# A Minibinder Against a Winged Helix Regulator

An isoleucine lay on a strand of the target, a hydrocarbon side chain in a site otherwise rich in arginines. The target was a winged helix-turn-helix transcriptional regulator from Paenarthrobacter, and a 69-residue minibinder faced it with its second and third helices. Every structure and outcome here reflects how a predictive model saw the interface, and none came from the bench.

Target sequence: MRILSTIDVMARFGKALADPTRAAVLQELKDGPAFPADLAQTIGVSRQILSNHLACLRDCGLVAAEPVGRRIRYELADARLGHALNDLLDTILSVDPAGDCVDPGSAPSTEERSTASHDPLEVRHERS

Starting binder: MSKEDYERVLRRAERVRESGESSSERYRLMEMLDDLADKRGDEEFEELFEILKKENAEPVIEKLRRIQS

Co-folded model of the target and the binder:
Amino acid sequence: MRILSTIDVMARFGKALADPTRAAVLQELKDGPAFPADLAQTIGVSRQILSNHLACLRDCGLVAAEPVGRRIRYELADARLGHALNDLLDTILSVDPAGDCVDPGSAPSTEERSTASHDPLEVRHERS
Amino acid sequence: MSKEDYERVLRRAERVRESGESSSERYRLMEMLDDLADKRGDEEFEELFEILKKENAEPVIEKLRRIQS
């Protein structure tokens, strides 16, 4: 049994955004509902590839699906996701294009300040 | 319907039944049927879509078996 926390919800959202195709799907849906055929054409992927990504987004709870006539309508699961995506895009930062956002997980740290049993002397250069 | 399309749809429909009609598997089959209907122009895929939408996977499987026989 898995305990779902606010952190787990945040991690699921981040995982969804880390894939360019899923990010493109969310981008298209923030402006309103859409059908898979139109999404596939706009994004430039096959219907099969899109179907896999839609399944992931459904299972993560980020999109909802409903049959309408002979088609399946997709939309963001909550309109607030669209607002959050807009706010995120409006605040996207100036970054070095050569920079890479990597997982620091098992990578050894090259910056280490270790003051075991030492006095609390902390040398900091602070600018205000 | 081609033998390849028949086998693809049947396999997916069996997964829907085995999953206990999970929403995820139902939408995967619906998307496959819609895609095939667009690509092939064969109204049988649209008919299977409507059956799955209104009912479940079992009548889809039964109809597929009649088509094959």

Each step altered the incumbent, the best design so far, and was judged against it. Substituted residues belonged to the binder, and the partners named for them belonged to the target.

## Helix 2 against the target's Ser51 and Arg47

The first step was E31A/D35I/K53R. Glu31 had hydrogen-bonded to Ser51 and Tyr74, touched Ile72 and paired with Arg58. Asp35 had rested against Arg47, while Lys53 had met Pro67 and the Gly69 backbone. Under these substitutions, predicted affinity fell steeply. The binder could not be placed reliably. Alanine cannot make glutamate's polar bonds, a plausible cause, though three changes shared the blame.

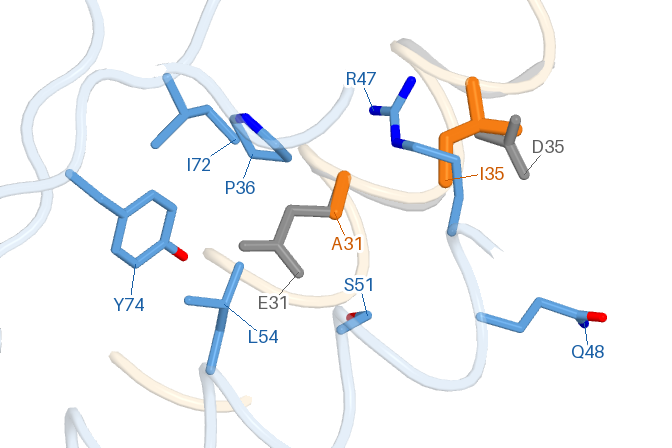
E31A and D35I, overlaid on the earlier pose near Arg47, Ser51 and Tyr74, with old side chains gray, new ones orange and target residues blue. Dashes in these pictures mark polar contacts in a single prediction; some don't hold up in repeat predictions, and the text doesn't count them.

In E31S/D34E/E50L, Glu31 changed along with Asp34, which had formed a salt bridge with Arg47, and Glu50, which had grazed Gly69 and Arg70. The combination was predicted to disfavor binding strongly. Again no dependable pose emerged. Serine may have been too short to reach the partners of Glu31.

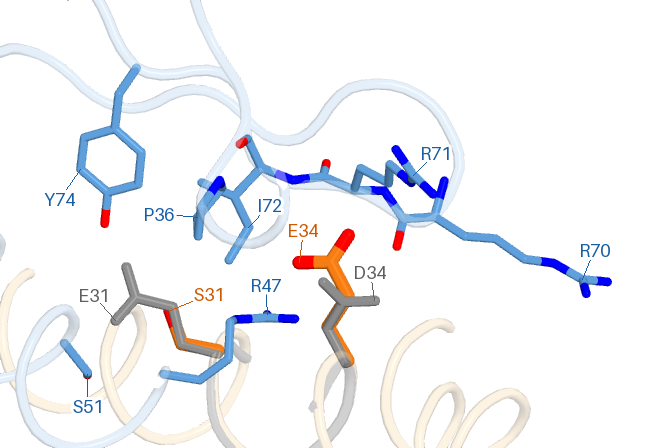
E31S and D34E, overlaid on the earlier pose near the target's Arg47, Ser51 and Tyr74.

Next came S23E/D35I/E46D. Ser23 had no lasting partner, Asp35 lay against Arg47, and Glu46 paired with Arg70. The computed verdict was favorable, and this design became the incumbent. Glu23 remained free, Ile35 lay against Arg47, and Asp46 kept the salt bridge. Elsewhere, the binder's Arg28 lost its bond to Asn52, and its Glu31 lost Arg58. Isoleucine may have suited the hydrocarbon stem of the arginine, but its share was not isolated.

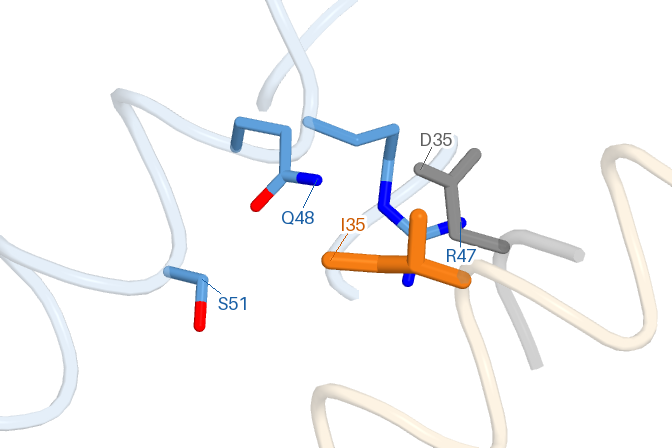
D35I beside the target's Arg47, Gln48 and Ser51.

D34E lengthened an acid that had paired with Arg47. Predicted affinity rose, and the substitution was carried forward. Glu34 lay along Arg71, formed a salt bridge with it and hydrogen-bonded to the Ile72 backbone, while the binder's Phe49 also met Arg71. The extra methylene probably brought the target's strand within reach.

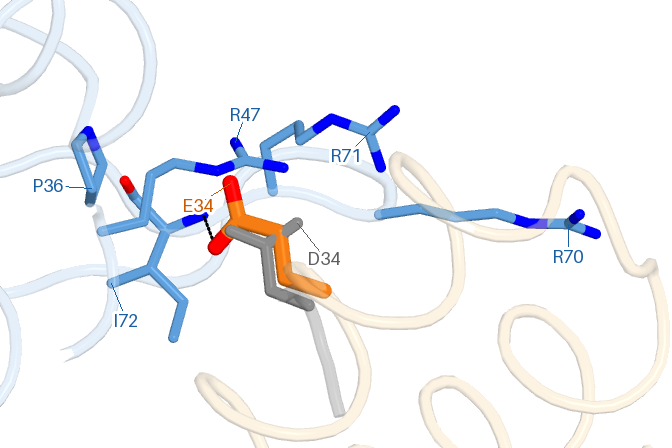
D34E among the target's Arg47, Arg71 and Ile72.

## From the target's Arg58 to its Pro67

R28D reversed the charge of a residue that now only brushed Asn52, Ala55, Arg58 and Asp59. It was predicted to disfavor binding, although Asp28 gained a salt bridge with Arg58. Proximity to the target's acidic Asp59 may have outweighed that gain.

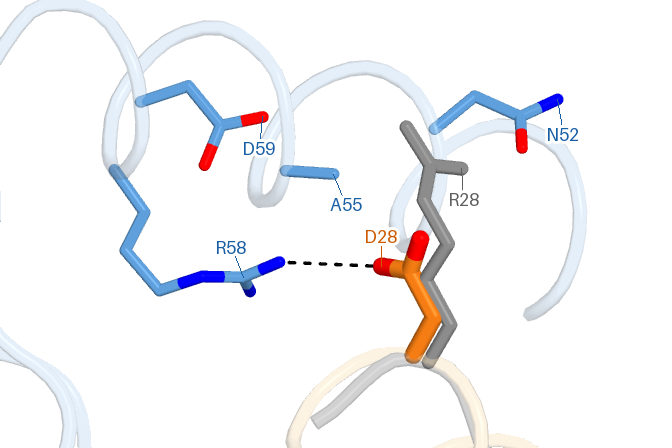
R28D near the target's Ala55, Arg58 and Asp59.

M30S/F49Y changed Met30, in light contact with Pro67 and Ile72, and Phe49, which covered Arg70, Arg71 and Ile72. The modelled verdict was strongly unfavorable, and no trustworthy pose was found. Both substitutions added polarity at a largely nonpolar contact, so either could have been responsible.

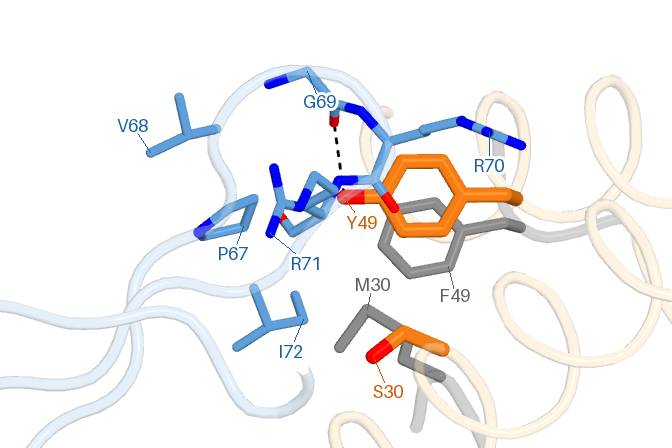
M30S and F49Y near the target's Pro67, Arg70 and Ile72.

Y27E/E50Y removed one aromatic ring and introduced another. Tyr27 had nestled among Arg58, Ala65, Pro67 and Ile72 and hydrogen-bonded to the Ala65 backbone, whereas Glu50 had merely skimmed Gly69. Predicted affinity dropped sharply, and the binder's placement became uncertain. Losing the broad face of Tyr27 seemed the likelier cause.

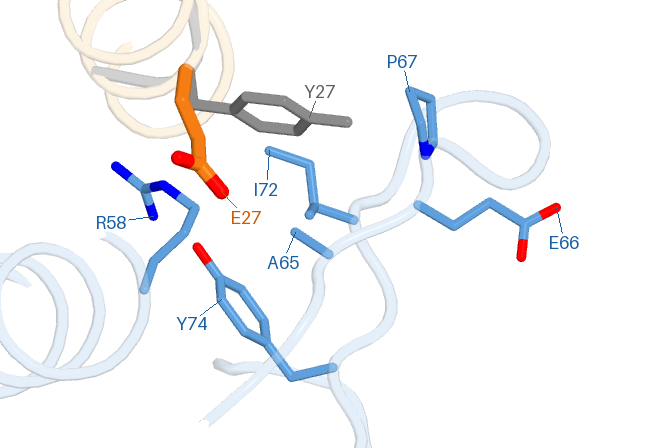
Y27E, overlaid on the earlier pose among the target's Arg58, Ala65, Pro67 and Ile72.

S24G/E50F altered two marginal contacts, Ser24 near Arg58 and Asp59, and Glu50 near Gly69. The pair was predicted to weaken binding. Gly24 still grazed Arg58, and Phe50 settled against Gly69 and Arg70. Glycine may have loosened the helix, or removing an acid near Arg70 may have cost more than the ring supplied.

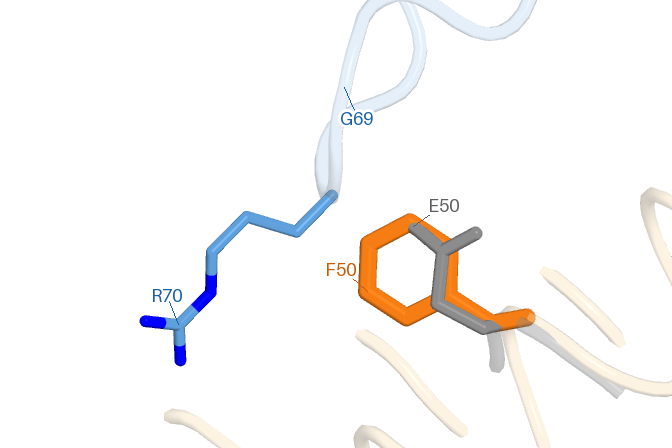
E50F beside the target's Gly69 and Arg70.

## The target's loop at Gly69 and its surroundings

K53F replaced the lysine that touched Pro67 and hydrogen-bonded to the Gly69 backbone. The computed verdict was heavily unfavorable. Phe53 kept Pro67 but not the hydrogen bond, and the binder's Glu31 drew against Tyr74. A rigid, uncharged ring probably suited this loop edge less well than a flexible, basic chain.

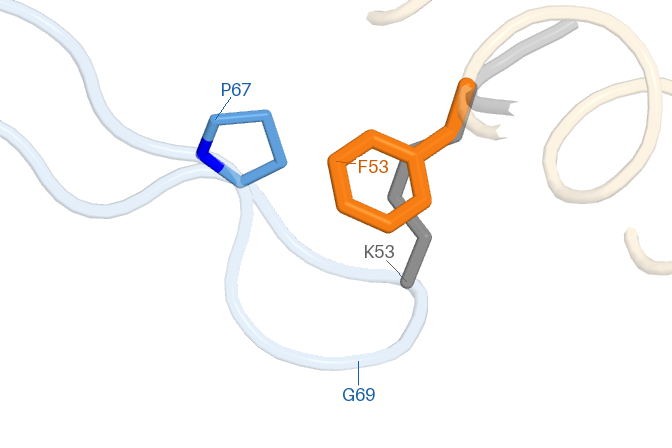
K53F beside the target's Pro67 and Gly69.

E31Q/D38N/K53R made three conservative changes. Glu31 had bonded to Ser51 and Tyr74, Asp38 to Arg47 and Arg71, and Lys53 to the Gly69 backbone beside Pro67. Predicted affinity declined greatly. Gln31 kept its hydrogen bonds and touched Ile72, but Asn38 had no stable partner and Arg53 held only Pro67. New contacts from the binder's Glu23 to Arg58 and its Phe49 to Pro67 did not compensate. Neutralizing two acids against a basic surface was the probable cost.

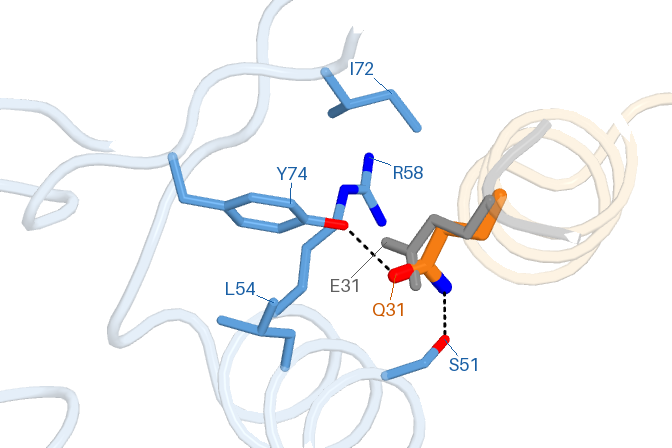
E31Q among the target's Ser51, Ile72 and Tyr74.

R28E/E50D/K53R changed the loosely engaged Arg28 and Glu50, together with Lys53 at Pro67 and Gly69. The set was predicted to disfavor binding. Glu28 hardly reached Ala55 and Arg58, Asp50 paired with Arg70, and Arg53 preserved the lysine's contacts. As with R28D, an acid near Asp59 was a reasonable suspect.

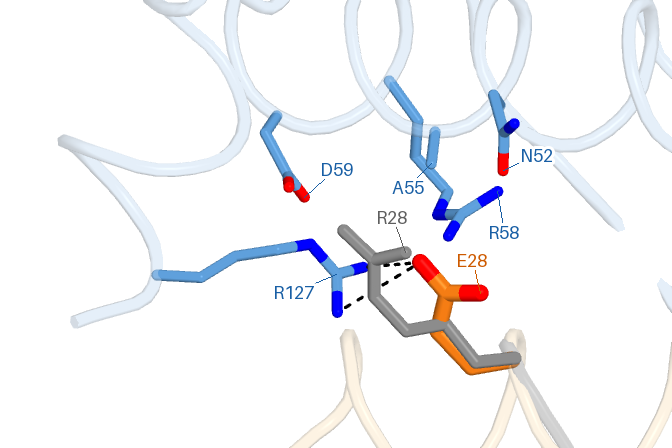
R28E near the target's Ala55, Arg58 and Asp59.

F49Y/K53S altered Phe49, lying over Arg70, Arg71 and Ile72, and Lys53, reaching Pro67 and Gly69. The predicted verdict was decidedly unfavorable. Tyr49 retained only Arg70, Ser53 lost touch with the target, and the binder's Glu34 lost its bond to the Ile72 backbone. The pair seemed to loosen the hold on the loop and its strands.

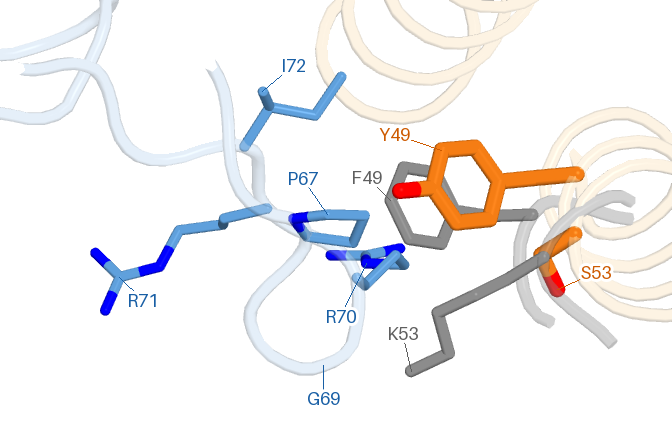
F49Y and K53S near the target's Pro67, Gly69, Arg70 and Ile72.

K39E/K53R combined a change at Lys39, which had no regular partner, with another at Lys53, still against Pro67 and Gly69. Predicted affinity moved upward, and both substitutions entered the incumbent. Glu39 stayed free, and Arg53 touched Pro67 without the Gly69 bond. The binder's Met30 gained Pro67, while its Phe49 left Arg71. These contacts did not clearly explain the improvement, though added negative charge may have complemented the target's arginines.

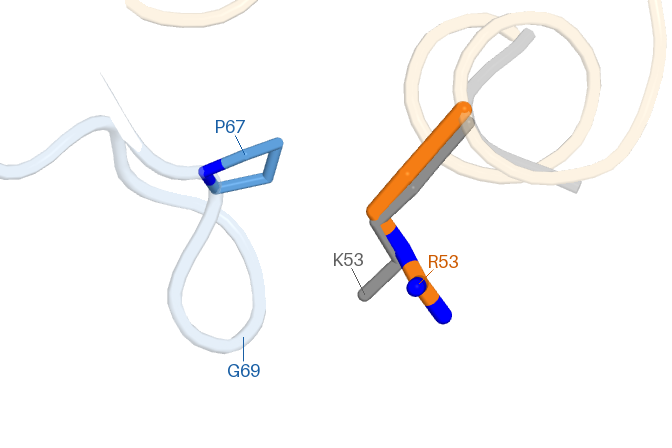
K53R beside the target's Pro67 and Gly69.

## The nonpolar and acidic face of helix 2

Y27W enlarged the ring that sat among Arg58, Ala65, Pro67 and Ile72 and bonded to the Ala65 backbone. Its predicted influence on binding was about neutral, so tyrosine stayed. Trp27 kept those neighbors and added Glu66 but lacked the hydrogen bond, and the binder's Glu34 met Ile72. Greater surface perhaps offset the lost bond.

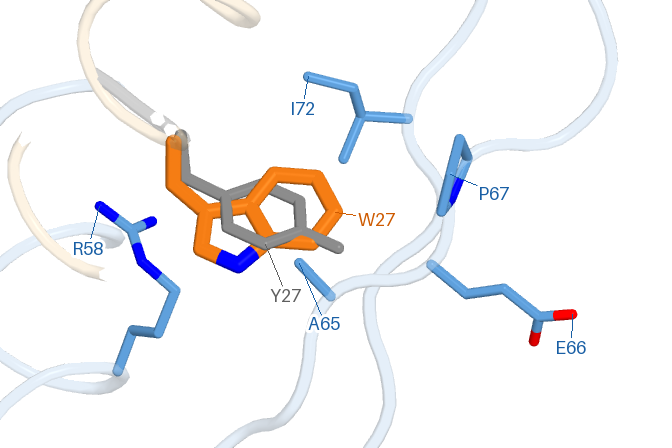
Y27W among the target's Arg58, Ala65, Glu66, Pro67 and Ile72.

I35V trimmed one carbon from the side chain resting on Arg47. The computed verdict was unfavorable. Val35 touched the same arginine, but presumably covered less of its stem.

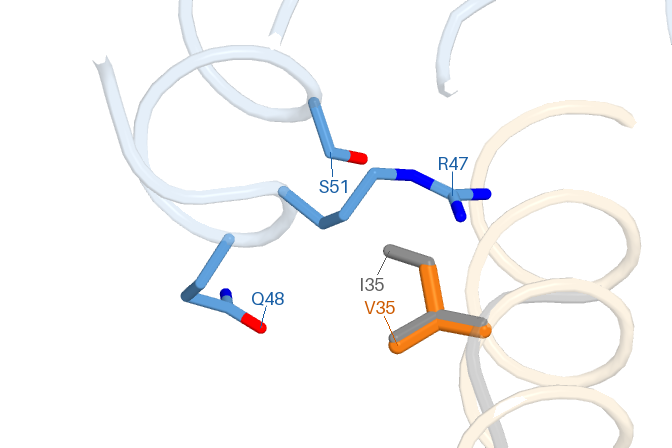
I35V beside the target's Arg47, Gln48 and Ser51.

E31D/I35D/R53M changed Glu31 at Ser51 and Tyr74, Ile35 at Arg47, and Arg53 at Pro67. Modelled affinity fell a long way. Asp31 kept Tyr74 and paired with Arg58 but lost Ser51. Asp35 and Met53 retained their predecessors' partners, and the binder's Met30 shifted from Pro67 to Ile72. The shorter acid apparently could not span both hydroxyls, though the other substitutions may also have contributed.

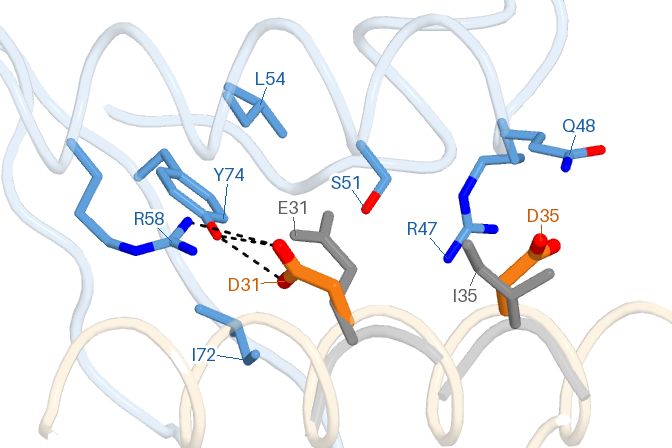
E31D and I35D near the target's Arg47, Ser51, Arg58 and Tyr74.

E31K/D46H replaced two acids, Glu31 at Ser51 and Tyr74 and Asp46 at Arg70. The pair was predicted to disfavor binding severely, and no credible pose remained. Lysine near the target's Arg58 probably introduced repulsion, while histidine could not reproduce the salt bridge with Arg70.

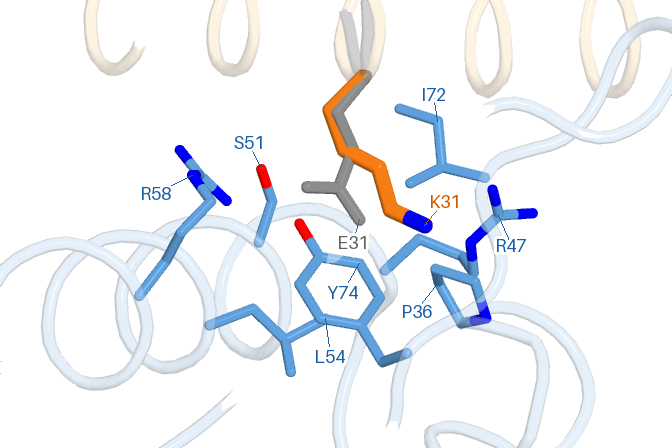
E31K, overlaid on the earlier pose near the target's Ser51, Arg58 and Tyr74.

M30I exchanged the methionine against Pro67 for a branched side chain of similar size. The predicted verdict was strongly unfavorable. Ile30 touched Ile72 instead, and other binder residues lost their hold: Tyr27 on the Ala65 backbone, Phe49 on Ile72 and Arg53 on Pro67. Branching close to the backbone likely disturbed a cluster that the pliable methionine had accommodated.

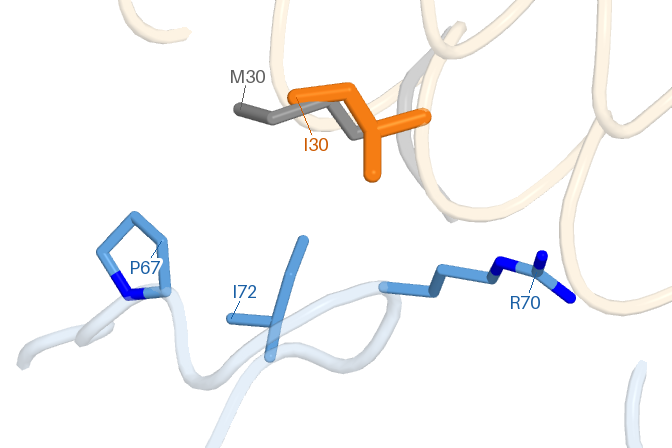
M30I among the target's Pro67, Arg70 and Ile72.

E31I/D46N/R53H replaced Glu31 at Ser51 and Tyr74, Asp46 at Arg70, and Arg53 at Pro67. Predicted affinity went down markedly. Ile31 fitted against Pro36, Ser51, Leu54 and Tyr74 without hydrogen bonds, Asn46 touched Arg70 without a salt bridge, and His53 stayed on Pro67. The binder's Glu23 gained Arg58, but its Glu34 lost a salt bridge with Arg47. Added nonpolar contact seemingly could not repay the lost polar bonds.

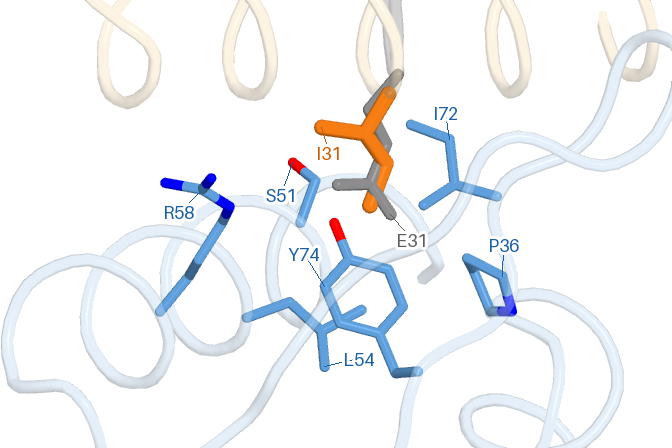
E31I among the target's Pro36, Ser51, Leu54 and Tyr74.

## What the target asked of a binder

The best design carried S23E/D34E/D35I/K39E/E46D/K53R. It was predicted to bind far better than the starting design, with a confidently modelled interface.

Final binder: MSKEDYERVLRRAERVRESGESESERYRLMEMLEILADERGDEEFDELFEILRKENAEPVIEKLRRIQS

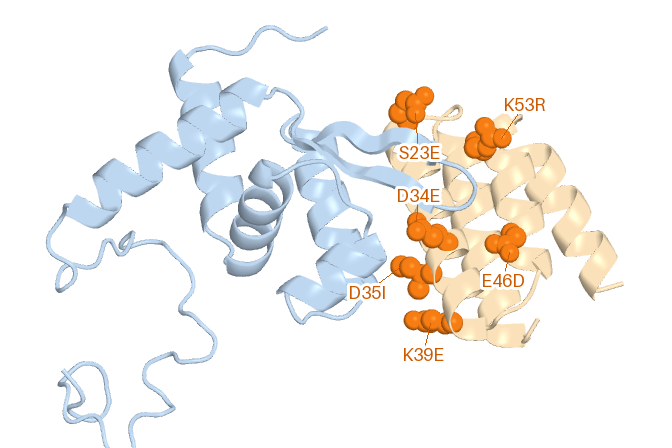
The final complex, with the target pale blue, the binder pale orange and the side chains changed from the start as orange spheres.

The predictions favored a nonpolar cluster over the target's Pro67 and Ile72. On the binder, this meant tyrosine or tryptophan at 27, flexible methionine at 30 and phenylalanine at 49, flanked by a long, basic side chain at 53.

They also favored acids of suitable reach: the binder's Glu31 toward Ser51 and Tyr74, Glu34 between Arg47 and Arg71, Asp38 toward Arg47, and an acid at 46 toward Arg70. Every variant lacking Glu31 fared far worse, although each carried other substitutions too. Isoleucine at 35 outdid valine against Arg47, and Arg28 ultimately paired with the target's Asp59.

The changes to avoid, on these predictions, were an acid at 28, isoleucine at 30, phenylalanine at 53 and, less certainly, tyrosine at 49 or removal of the acids facing the target's arginines. A new salt bridge or a longer list of neighbors did not by itself improve predicted binding.